The site on this DinB-like domain-containing protein from Sphingobacteriaceae poses a mixed chemical problem. Its helices present aromatic and aliphatic side chains, which are favorable to bury, while the neighboring loops are rich in carboxylates, which are costly to take out of water without a partner. The binder, a nanobody, has to deal with both. Every structure and binding effect described here is computed rather than measured.

Target sequence: MKTVGDVIHTEIETVVNGYPWYGSSVREILSQVDVRVVSERVGNAHSIKEILLHMTAWTEEVTARLRGNVASDPERGDWPDPSGYSWPDLTGLFQEAHSELKQAIAELREDQWDTFVSYEEDENPLITFRQTLTGLGQHHTYHLGQIAILNKQLSKTERL

Starting nanobody sequence: QVQLVESGGGLVQAGGSLRLSCVVSGSVDSILKYGWYRQAPGKQRELVAAILSPFGPAYVDSVKGRFTISKDNAKKTVYLQMNSLKPEDTADYFCNLFWSGKEKGSVWGQGTQVTVSS

In silico complex, binder last:
Amino acid sequence: MKTVGDVIHTEIETVVNGYPWYGSSVREILSQVDVRVVSERVGNAHSIKEILLHMTAWTEEVTARLRGNVASDPERGDWPDPSGYSWPDLTGLFQEAHSELKQAIAELREDQWDTFVSYEEDENPLITFRQTLTGLGQHHTYHLGQIAILNKQLSKTERL
Amino acid sequence: QVQLVESGGGLVQAGGSLRLSCVVSGSVDSILKYGWYRQAPGKQRELVAAILSPFGPAYVDSVKGRFTISKDNAKKTVYLQMNSLKPEDTADYFCNLFWSGKEKGSVWGQGTQVTVSS
Repeated sequence: MKTVGDVIHTEIETVVNGYPWYGSSVREILSQVDVRVVSERVGNAHSIKEILLHMTAWTEEVTARLRGNVASDPERGDWPDPSGYSWPDLTGLFQEAHSELKQAIAELREDQWDTFVSYEEDENPLITFRQTLTGLGQHHTYHLGQIAILNKQLSKTERL
Repeated sequence: QVQLVESGGGLVQAGGSLRLSCVVSGSVDSILKYGWYRQAPGKQRELVAAILSPFGPAYVDSVKGRFTISKDNAKKTVYLQMNSLKPEDTADYFCNLFWSGKEKGSVWGQGTQVTVSS
């Protein structure tokens, strides 16, 4: 009998490190990124580095919410500046954030998955921990598509 | 300072539609919640719909499938599309923003009245 916690862990782990039915995981796409282009921007779009650090920041913030903190911007910021990090530093930070998230998932009791995230102390309920984890998986997949397209476009330009 | 101005309320028959607008003036670092609330006479103000950064819209059960919250960043406007309106949707509707970047804060609009006749 699978618990809600087991289902949530399996779903987010599949998105990040597994073999999702729709395509490549986060880990697989990040391993394919051409490090020569990670700081490049197309127009006003965020670079691959900026997108990955944004994903990391929100993984860390979701972890804090599961642990009972009132919702806020991520401690790193919404779109933190990746200057000064190498690509391996950034992929490492993401995997560390994901590892901490998995630990927070494992710490929750089954009756806590319907707990509402607090957006202001004493605020009316709006979204549960369970719904938040579903959203984080979607958020990862959304941004992974952006990374994959940027990598394809920018790597083609760099070779030619 | 951030200010909110709602519009689009009015009188409508049951089954009808209205679109509320909330124009945001000023700026803040990052907004965690764009919310629409309502308050019927003699009742507490209740959340109806919100956009929850970075995720997406959330709704209370009584309006799911009928109401849609959206935003237009270029126009700095938050919308509430209300379809299949019922007399119990009659209330003052308020826009609210909440942020927690450099400094925590929230702001409310003055409200716009929606009256749904049977």

Residues are numbered sequentially along each chain, not by an antibody scheme. Each mutant is made from the working design, the best so far, and compared with it.

## Mutant 1: P54Q

Q: Binder P54, in CDR2, rests against target W58 and H139. How would P54Q change the predicted engagement with the target?

A: It weakens engagement, and the mutant cannot be placed reliably. Proline probably both shapes the loop and offers a compact nonpolar face to the target's rings, which a flexible, polar glutamine would not. P54 stays.

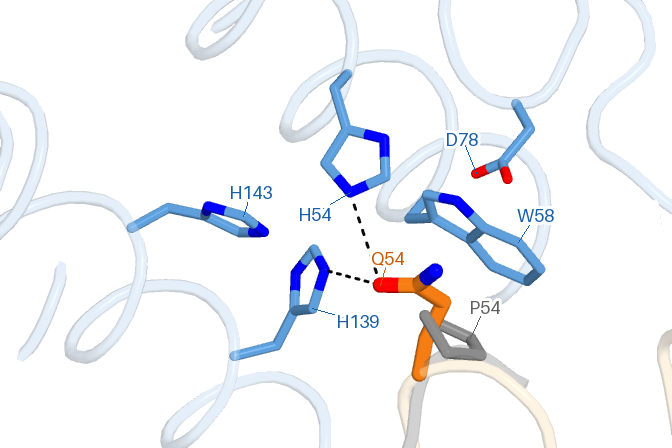
P54Q near target W58 and H139, with the old side chain gray, the new one orange and target residues blue. The close-ups each come from a single predicted structure, whose polar contacts are dashed; the description keeps to bonds found in a majority of the models.

## Mutant 2: G101Y

Q: Binder G101, in CDR3, only grazes target D73. Is the binder predicted to bind better with G101Y?

A: No, worse. No dependable pose emerges, so contacts offer no explanation. The loop may need glycine's backbone freedom, or lack room for a ring. The change is dropped.

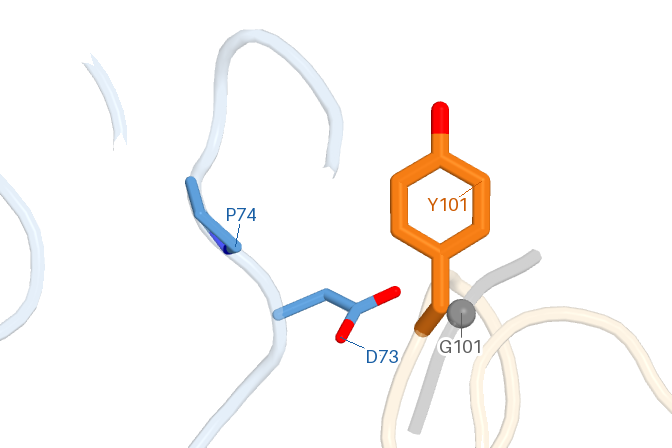
G101Y beside target D73 and P74.

## Mutant 3: L52M

Q: Binder L52, in CDR2, nestles among target Y119, L126 and I127. Is predicted binding lower or higher after L52M?

A: Lower, with the pose left uncertain. Methionine is also hydrophobic, so this patch may care about shape, preferring branched leucine to a longer, more flexible chain. L52 stays.

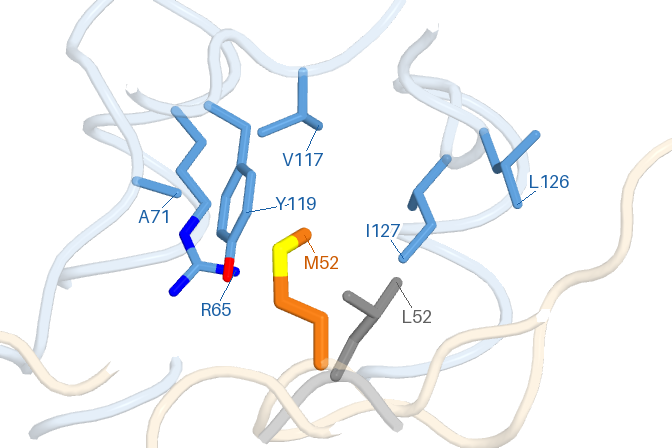
L52M among target Y119, L126 and I127.

## Mutant 4: S53D

Q: Binder S53, in CDR2, lies at the edge of contact with target W58 and R65. What is your best estimate: does S53D strengthen, weaken or preserve binding?

A: It weakens binding, by this prediction, and yields no trustworthy pose. Pairing with R65 might look attractive, but a carboxylate beside tryptophan probably loses more in hydration than it recovers. The change is set aside.

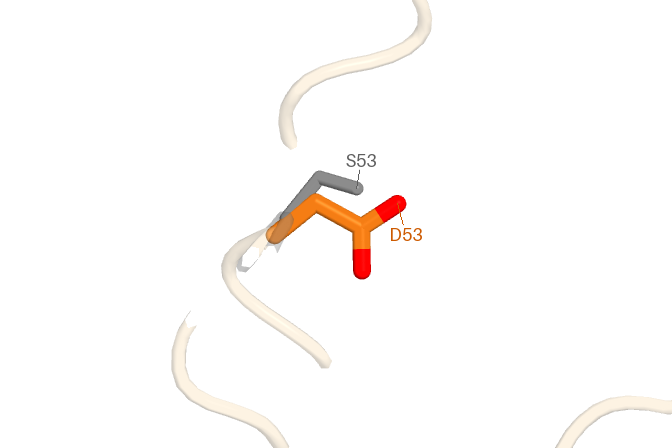
S53D, with no target residue close enough to be drawn.

## Mutant 5: S100T

Q: Binder S100, in CDR3, sits against target S72. How would S100T change the modelled engagement?

A: It weakens engagement, and the placement is unresolved. Threonine keeps the hydroxyl but branches right next to the backbone, which may crowd the target loop or strain CDR3. Serine stays.

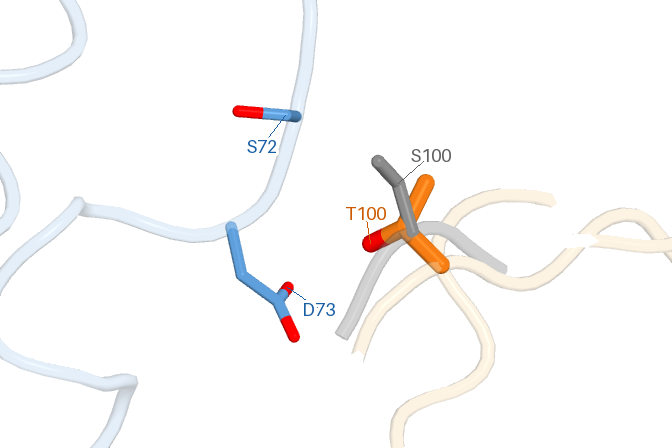
S100T beside target S72 and D73.

## Mutant 6: A50V/L52V/F98H

Q: In the binder's CDR2, A50 brushes target L126, and L52 meets Y119, L126 and I127. In CDR3, F98 lies against target Y119 and E120. Is binding expected to be better with A50V/L52V/F98H?

A: No, worse, and without a reliable pose. A shorter residue at 52 and a more polar ring at 98 could each loosen nonpolar contact, while valine adds bulk at 50. Their effects cannot be separated, and none is kept.

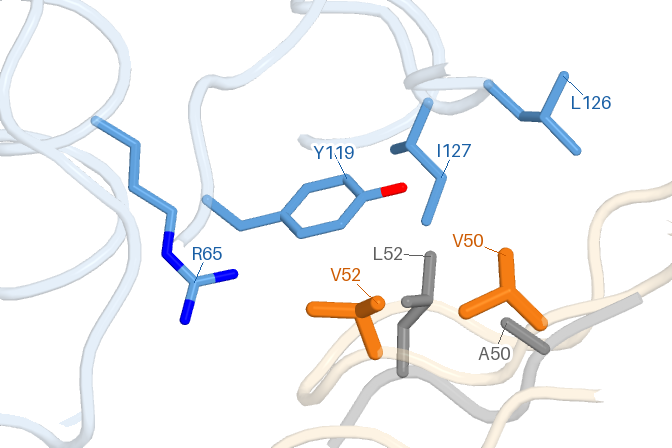
L52V and A50V near target Y119, L126 and I127.

## Mutant 7: S100Y

Q: Binder S100 still contacts target S72. Is computed binding lower or higher after S100Y?

A: Neither; it is essentially the same. Y100 keeps the S72 contact and forms a backbone-to-backbone hydrogen bond with target D73. Binder L32 reaches target Y119, K33 gains a salt bridge to D122, and Y37 switches its hydrogen bond from E123 to D122. A large residue evidently fits, but the rearrangement brings no net gain, and the working design is unchanged.

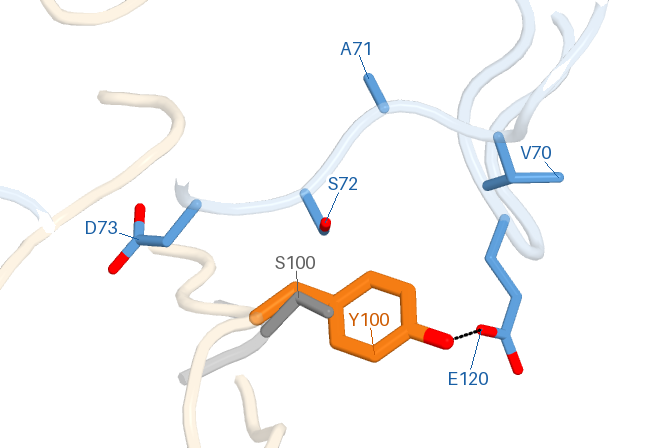
S100Y near target A71, S72, D73 and E120.

## Mutant 8: S100N

Q: With binder S100 against target S72, would you estimate that S100N strengthens, weakens or preserves binding?

A: It strengthens predicted binding. N100 keeps the S72 contact, hydrogen-bonds to the backbone of target A71, and pairs backbone to backbone with D73. Binder V60 also meets target L126. Tyrosine made the D73 bond without benefit, so the short amide's reach to A71 is the likelier advantage. S100N enters the working design.

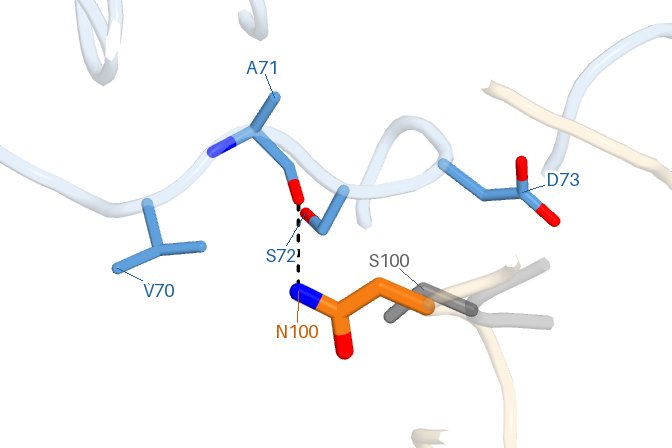
S100N along target V70, A71, S72 and D73.

## Mutant 9: F98V

Q: The ring of binder F98 leans on target Y119 and E120. How would F98V change the predicted engagement?

A: It weakens engagement greatly, leaving no credible pose. Valine is probably too short to reach this target loop, so hydrophobicity alone seems insufficient. F98 stays.

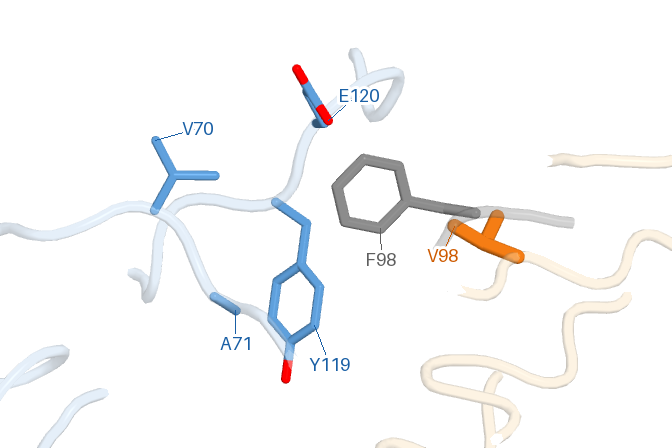
F98V near target Y119 and E120.

## Mutant 10: S53F

Q: Binder S53 makes only marginal contact with target W58 and R65. Is the binder predicted to bind better with S53F?

A: Yes, better. F53 settles against target W58 and H139, and its backbone hydrogen-bonds to R65. Binder L32 gains contact with target W58, K33 with Y119 and L52 with V117, while P54 leaves H139, V60 leaves L126 and F98 leaves Y119. The phenyl ring likely covers an aromatic surface that serine left open and aspartate suited poorly. S53F joins S100N in the working design.

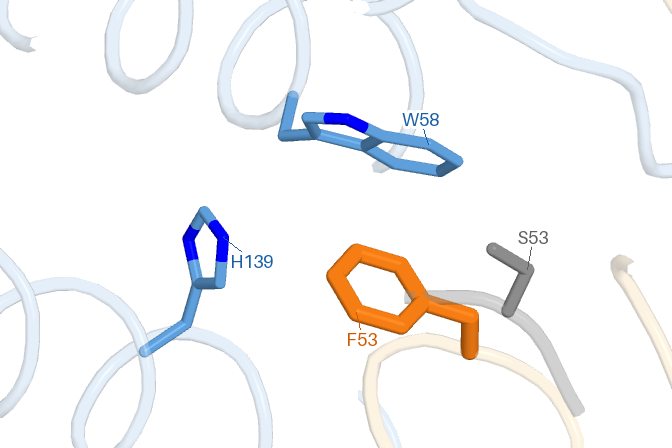
S53F beside target W58 and H139.

## Mutant 11: F98R

Q: Binder F98 now rests on target E120. Is modelled binding lower or higher after F98R?

A: Lower. R98 does form a salt bridge with E120, binder S30 meets target D78, and the L47 backbone hydrogen-bonds to N124. However, binder N100 shifts toward target D73, losing its A71 hydrogen bond and S72 contact, and L32 also leaves A71. These losses plausibly outweigh the new charge pair. The mutant is not adopted.

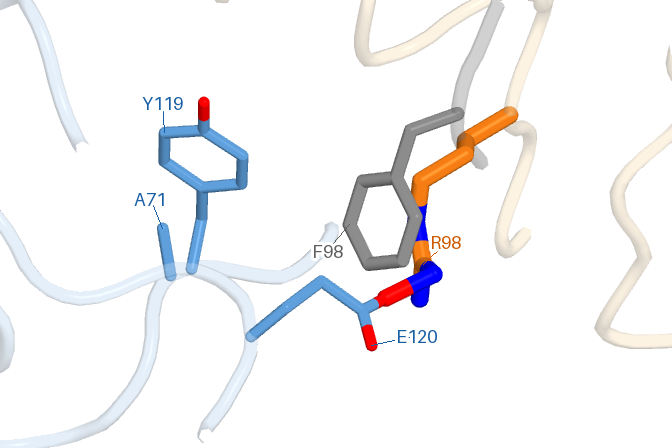
F98R near target A71, Y119 and E120.

## Mutant 12: F53Y

Q: Binder F53 lies against target W58 and H139, with its backbone bonded to R65. By your best estimate, does F53Y strengthen, weaken or preserve binding?

A: It preserves binding, by this prediction. Y53 retains those contacts and adds hydrogen bonds to target H54 and H139, while binder P54 regains H139. The new bonds may only repay the cost of taking a hydroxyl out of water, suggesting that the ring is what matters. F53 stays.

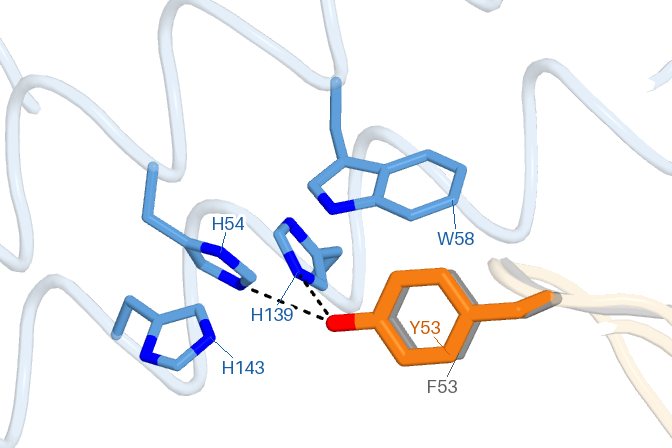
F53Y among target H54, W58, H139 and H143.

## Mutant 13: Y59F

Q: Binder Y59, in CDR2, scarcely reaches target L126. How would Y59F change the computed engagement?

A: It leaves engagement about unchanged. F59 is just as peripheral, so the hydroxyl appears to contribute little. The working design keeps Y59.

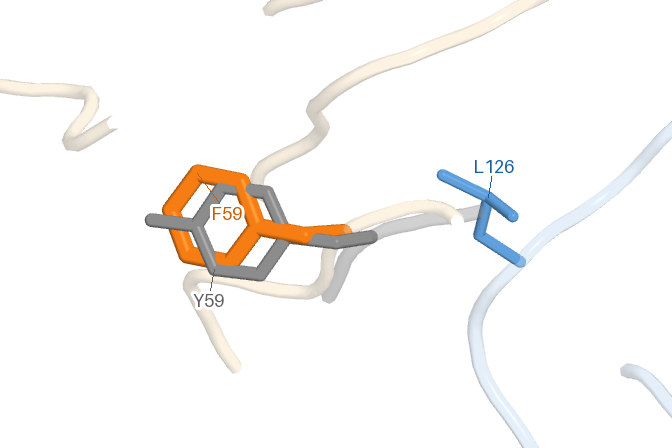
Y59F near target L126.

## Mutant 14: L32P

Q: Binder L32, in CDR1, touches target W58, A71 and S72. Is binding predicted to be better with L32P?

A: No, about the same. P32 gives up those contacts and merely skims target Y119, and binder F55 loses target T134. Neighboring binder I31, however, now meets target W58 and D78 and hydrogen-bonds through its backbone to D73, which probably compensates. L32 stays.

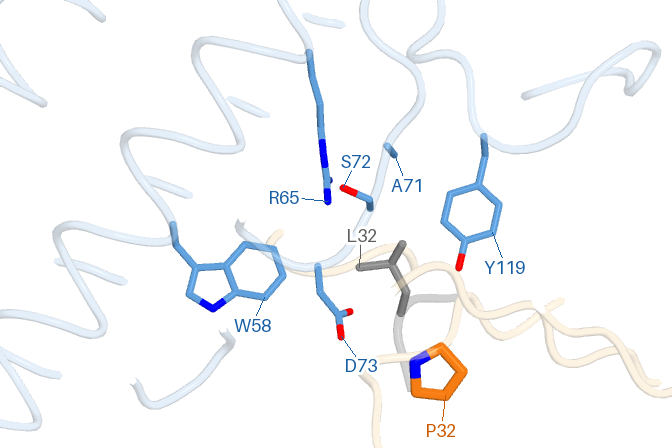
L32P near target W58, A71, S72 and Y119.

## Mutant 15: Y59V/N100Q/S106G

Q: Binder Y59 grazes target L126, N100 touches S72 and hydrogen-bonds to the A71 and D73 backbone, and S106, in CDR3, has no lasting target contact. Is predicted binding lower or higher after Y59V/N100Q/S106G?

A: Much lower. Q100 touches target S72 and D73 but makes neither hydrogen bond. V59 remains peripheral and G106 out of contact, while binder A58 loses target I127 and F98 moves from E120 to Y119. The longer amide may be out of register, but valine or glycine could also unsettle the nanobody, so the cause is not isolated. All are discarded.

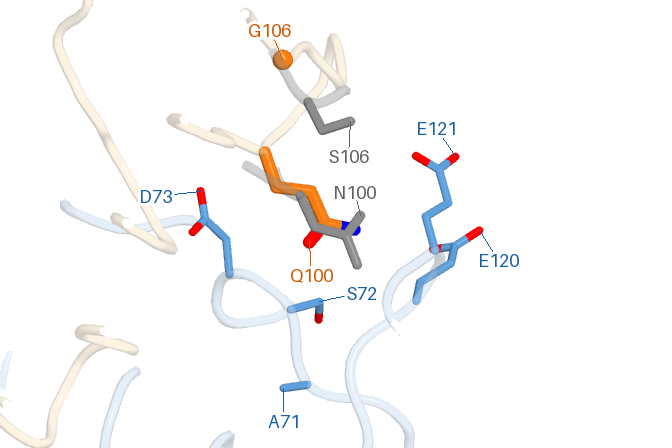
N100Q and S106G with target A71, S72, D73, E120 and E121.

## Mutant 16: L32P/F55Y/A58L

Q: Binder L32 touches target W58, A71 and S72. In CDR2, F55 lies along target I127, Q131, T134 and G135, and A58 meets L126 and I127. Would you estimate that L32P/F55Y/A58L strengthens, weakens or preserves binding?

A: It sharply weakens predicted binding, and no convincing pose is found. L32P alone was tolerated, which points to the CDR2 changes or to the combination. An added hydroxyl at 55 or a larger residue at 58 may not fit these close contacts. None is kept.

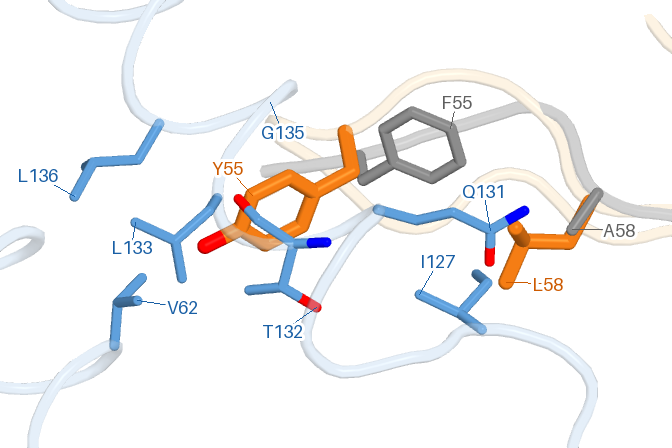
F55Y and A58L, laid onto the earlier design's pose, near target I127, Q131, T132 and G135.

## Mutant 17: L32F/F98R/N100S

Q: Binder L32 contacts target W58, A71 and S72, F98 contacts E120, and N100 touches S72 while bonding to the A71 and D73 backbone. How would L32F/F98R/N100S change the predicted engagement?

A: It strengthens engagement. F32 lies against target W58, S72 and D73, R98 forms a salt bridge with E121, and the restored S100 touches D73. Binder Y37 and L47 gain contact with target D122. Binder S30 trades its hydrogen bond with target D73 for contact with D78, L52 loses I127, and F55 loses T134.

F98R alone was unfavorable and serine had been inferior to asparagine, so context seems to matter. Perhaps the ring at 32 holds the target loop in place of N100, leaving arginine free to find a different glutamate. No change can be credited alone, and all are carried forward.

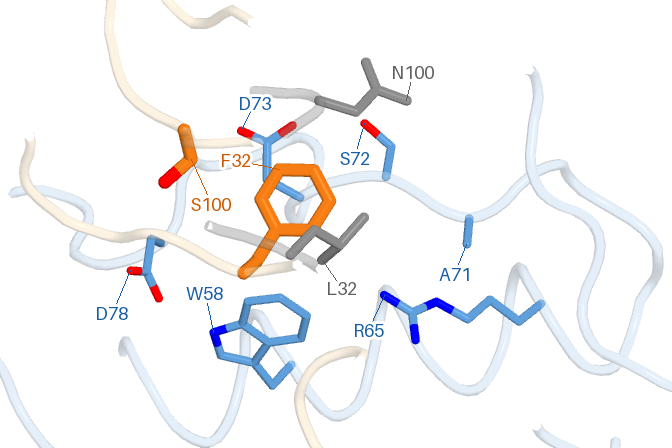
L32F and N100S near target W58, A71, S72 and D73.

## What this target wants

The best design overall is mutant 17, which differs from the start by L32F/S53F/F98R. It is predicted to bind far better than the starting nanobody, with a confidently modelled interface.

Final sequence: QVQLVESGGGLVQAGGSLRLSCVVSGSVDSIFKYGWYRQAPGKQRELVAAILFPFGPAYVDSVKGRFTISKDNAKKTVYLQMNSLKPEDTADYFCNLRWSGKEKGSVWGQGTQVTVSS

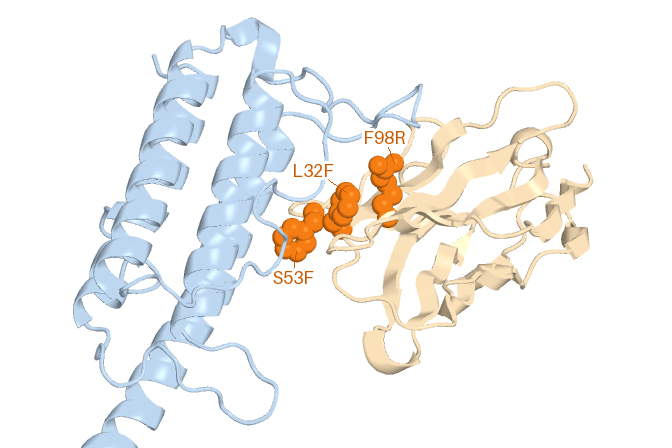
The whole final complex, with the target pale blue, the binder pale orange and the side chains that differ from the start as orange spheres.

The predictions favor nonpolar cover for the target's helices. An aromatic ring at binder 53, phenylalanine or tyrosine, suits target W58 and H139, with binder F32 and P54 also meeting W58. Binder L52 sits against target A71, V117 and Y119, F55 against I127, Q131 and G135, and the small A58 against L126 and I127.

For the acidic loops, they favor positive charges and hydrogen-bond donors. Binder K33 and Y37 engage target D122, R98 pairs with E121, K104 with D73, and S30 with D78. Positions 32, 98 and 100 are best chosen together: asparagine at 100 is favored alongside L32 and F98, while arginine at 98 is favored only in the mutant with F32 and S100.

The predictions argue against aspartate at binder 53, glutamine at 54, methionine at 52, valine at 98, threonine at 100 and tyrosine at 101, and they suggest caution with extra bulk at 55 and 58. An added hydrogen bond or salt bridge is not enough by itself, and has to be weighed against the contacts it displaces.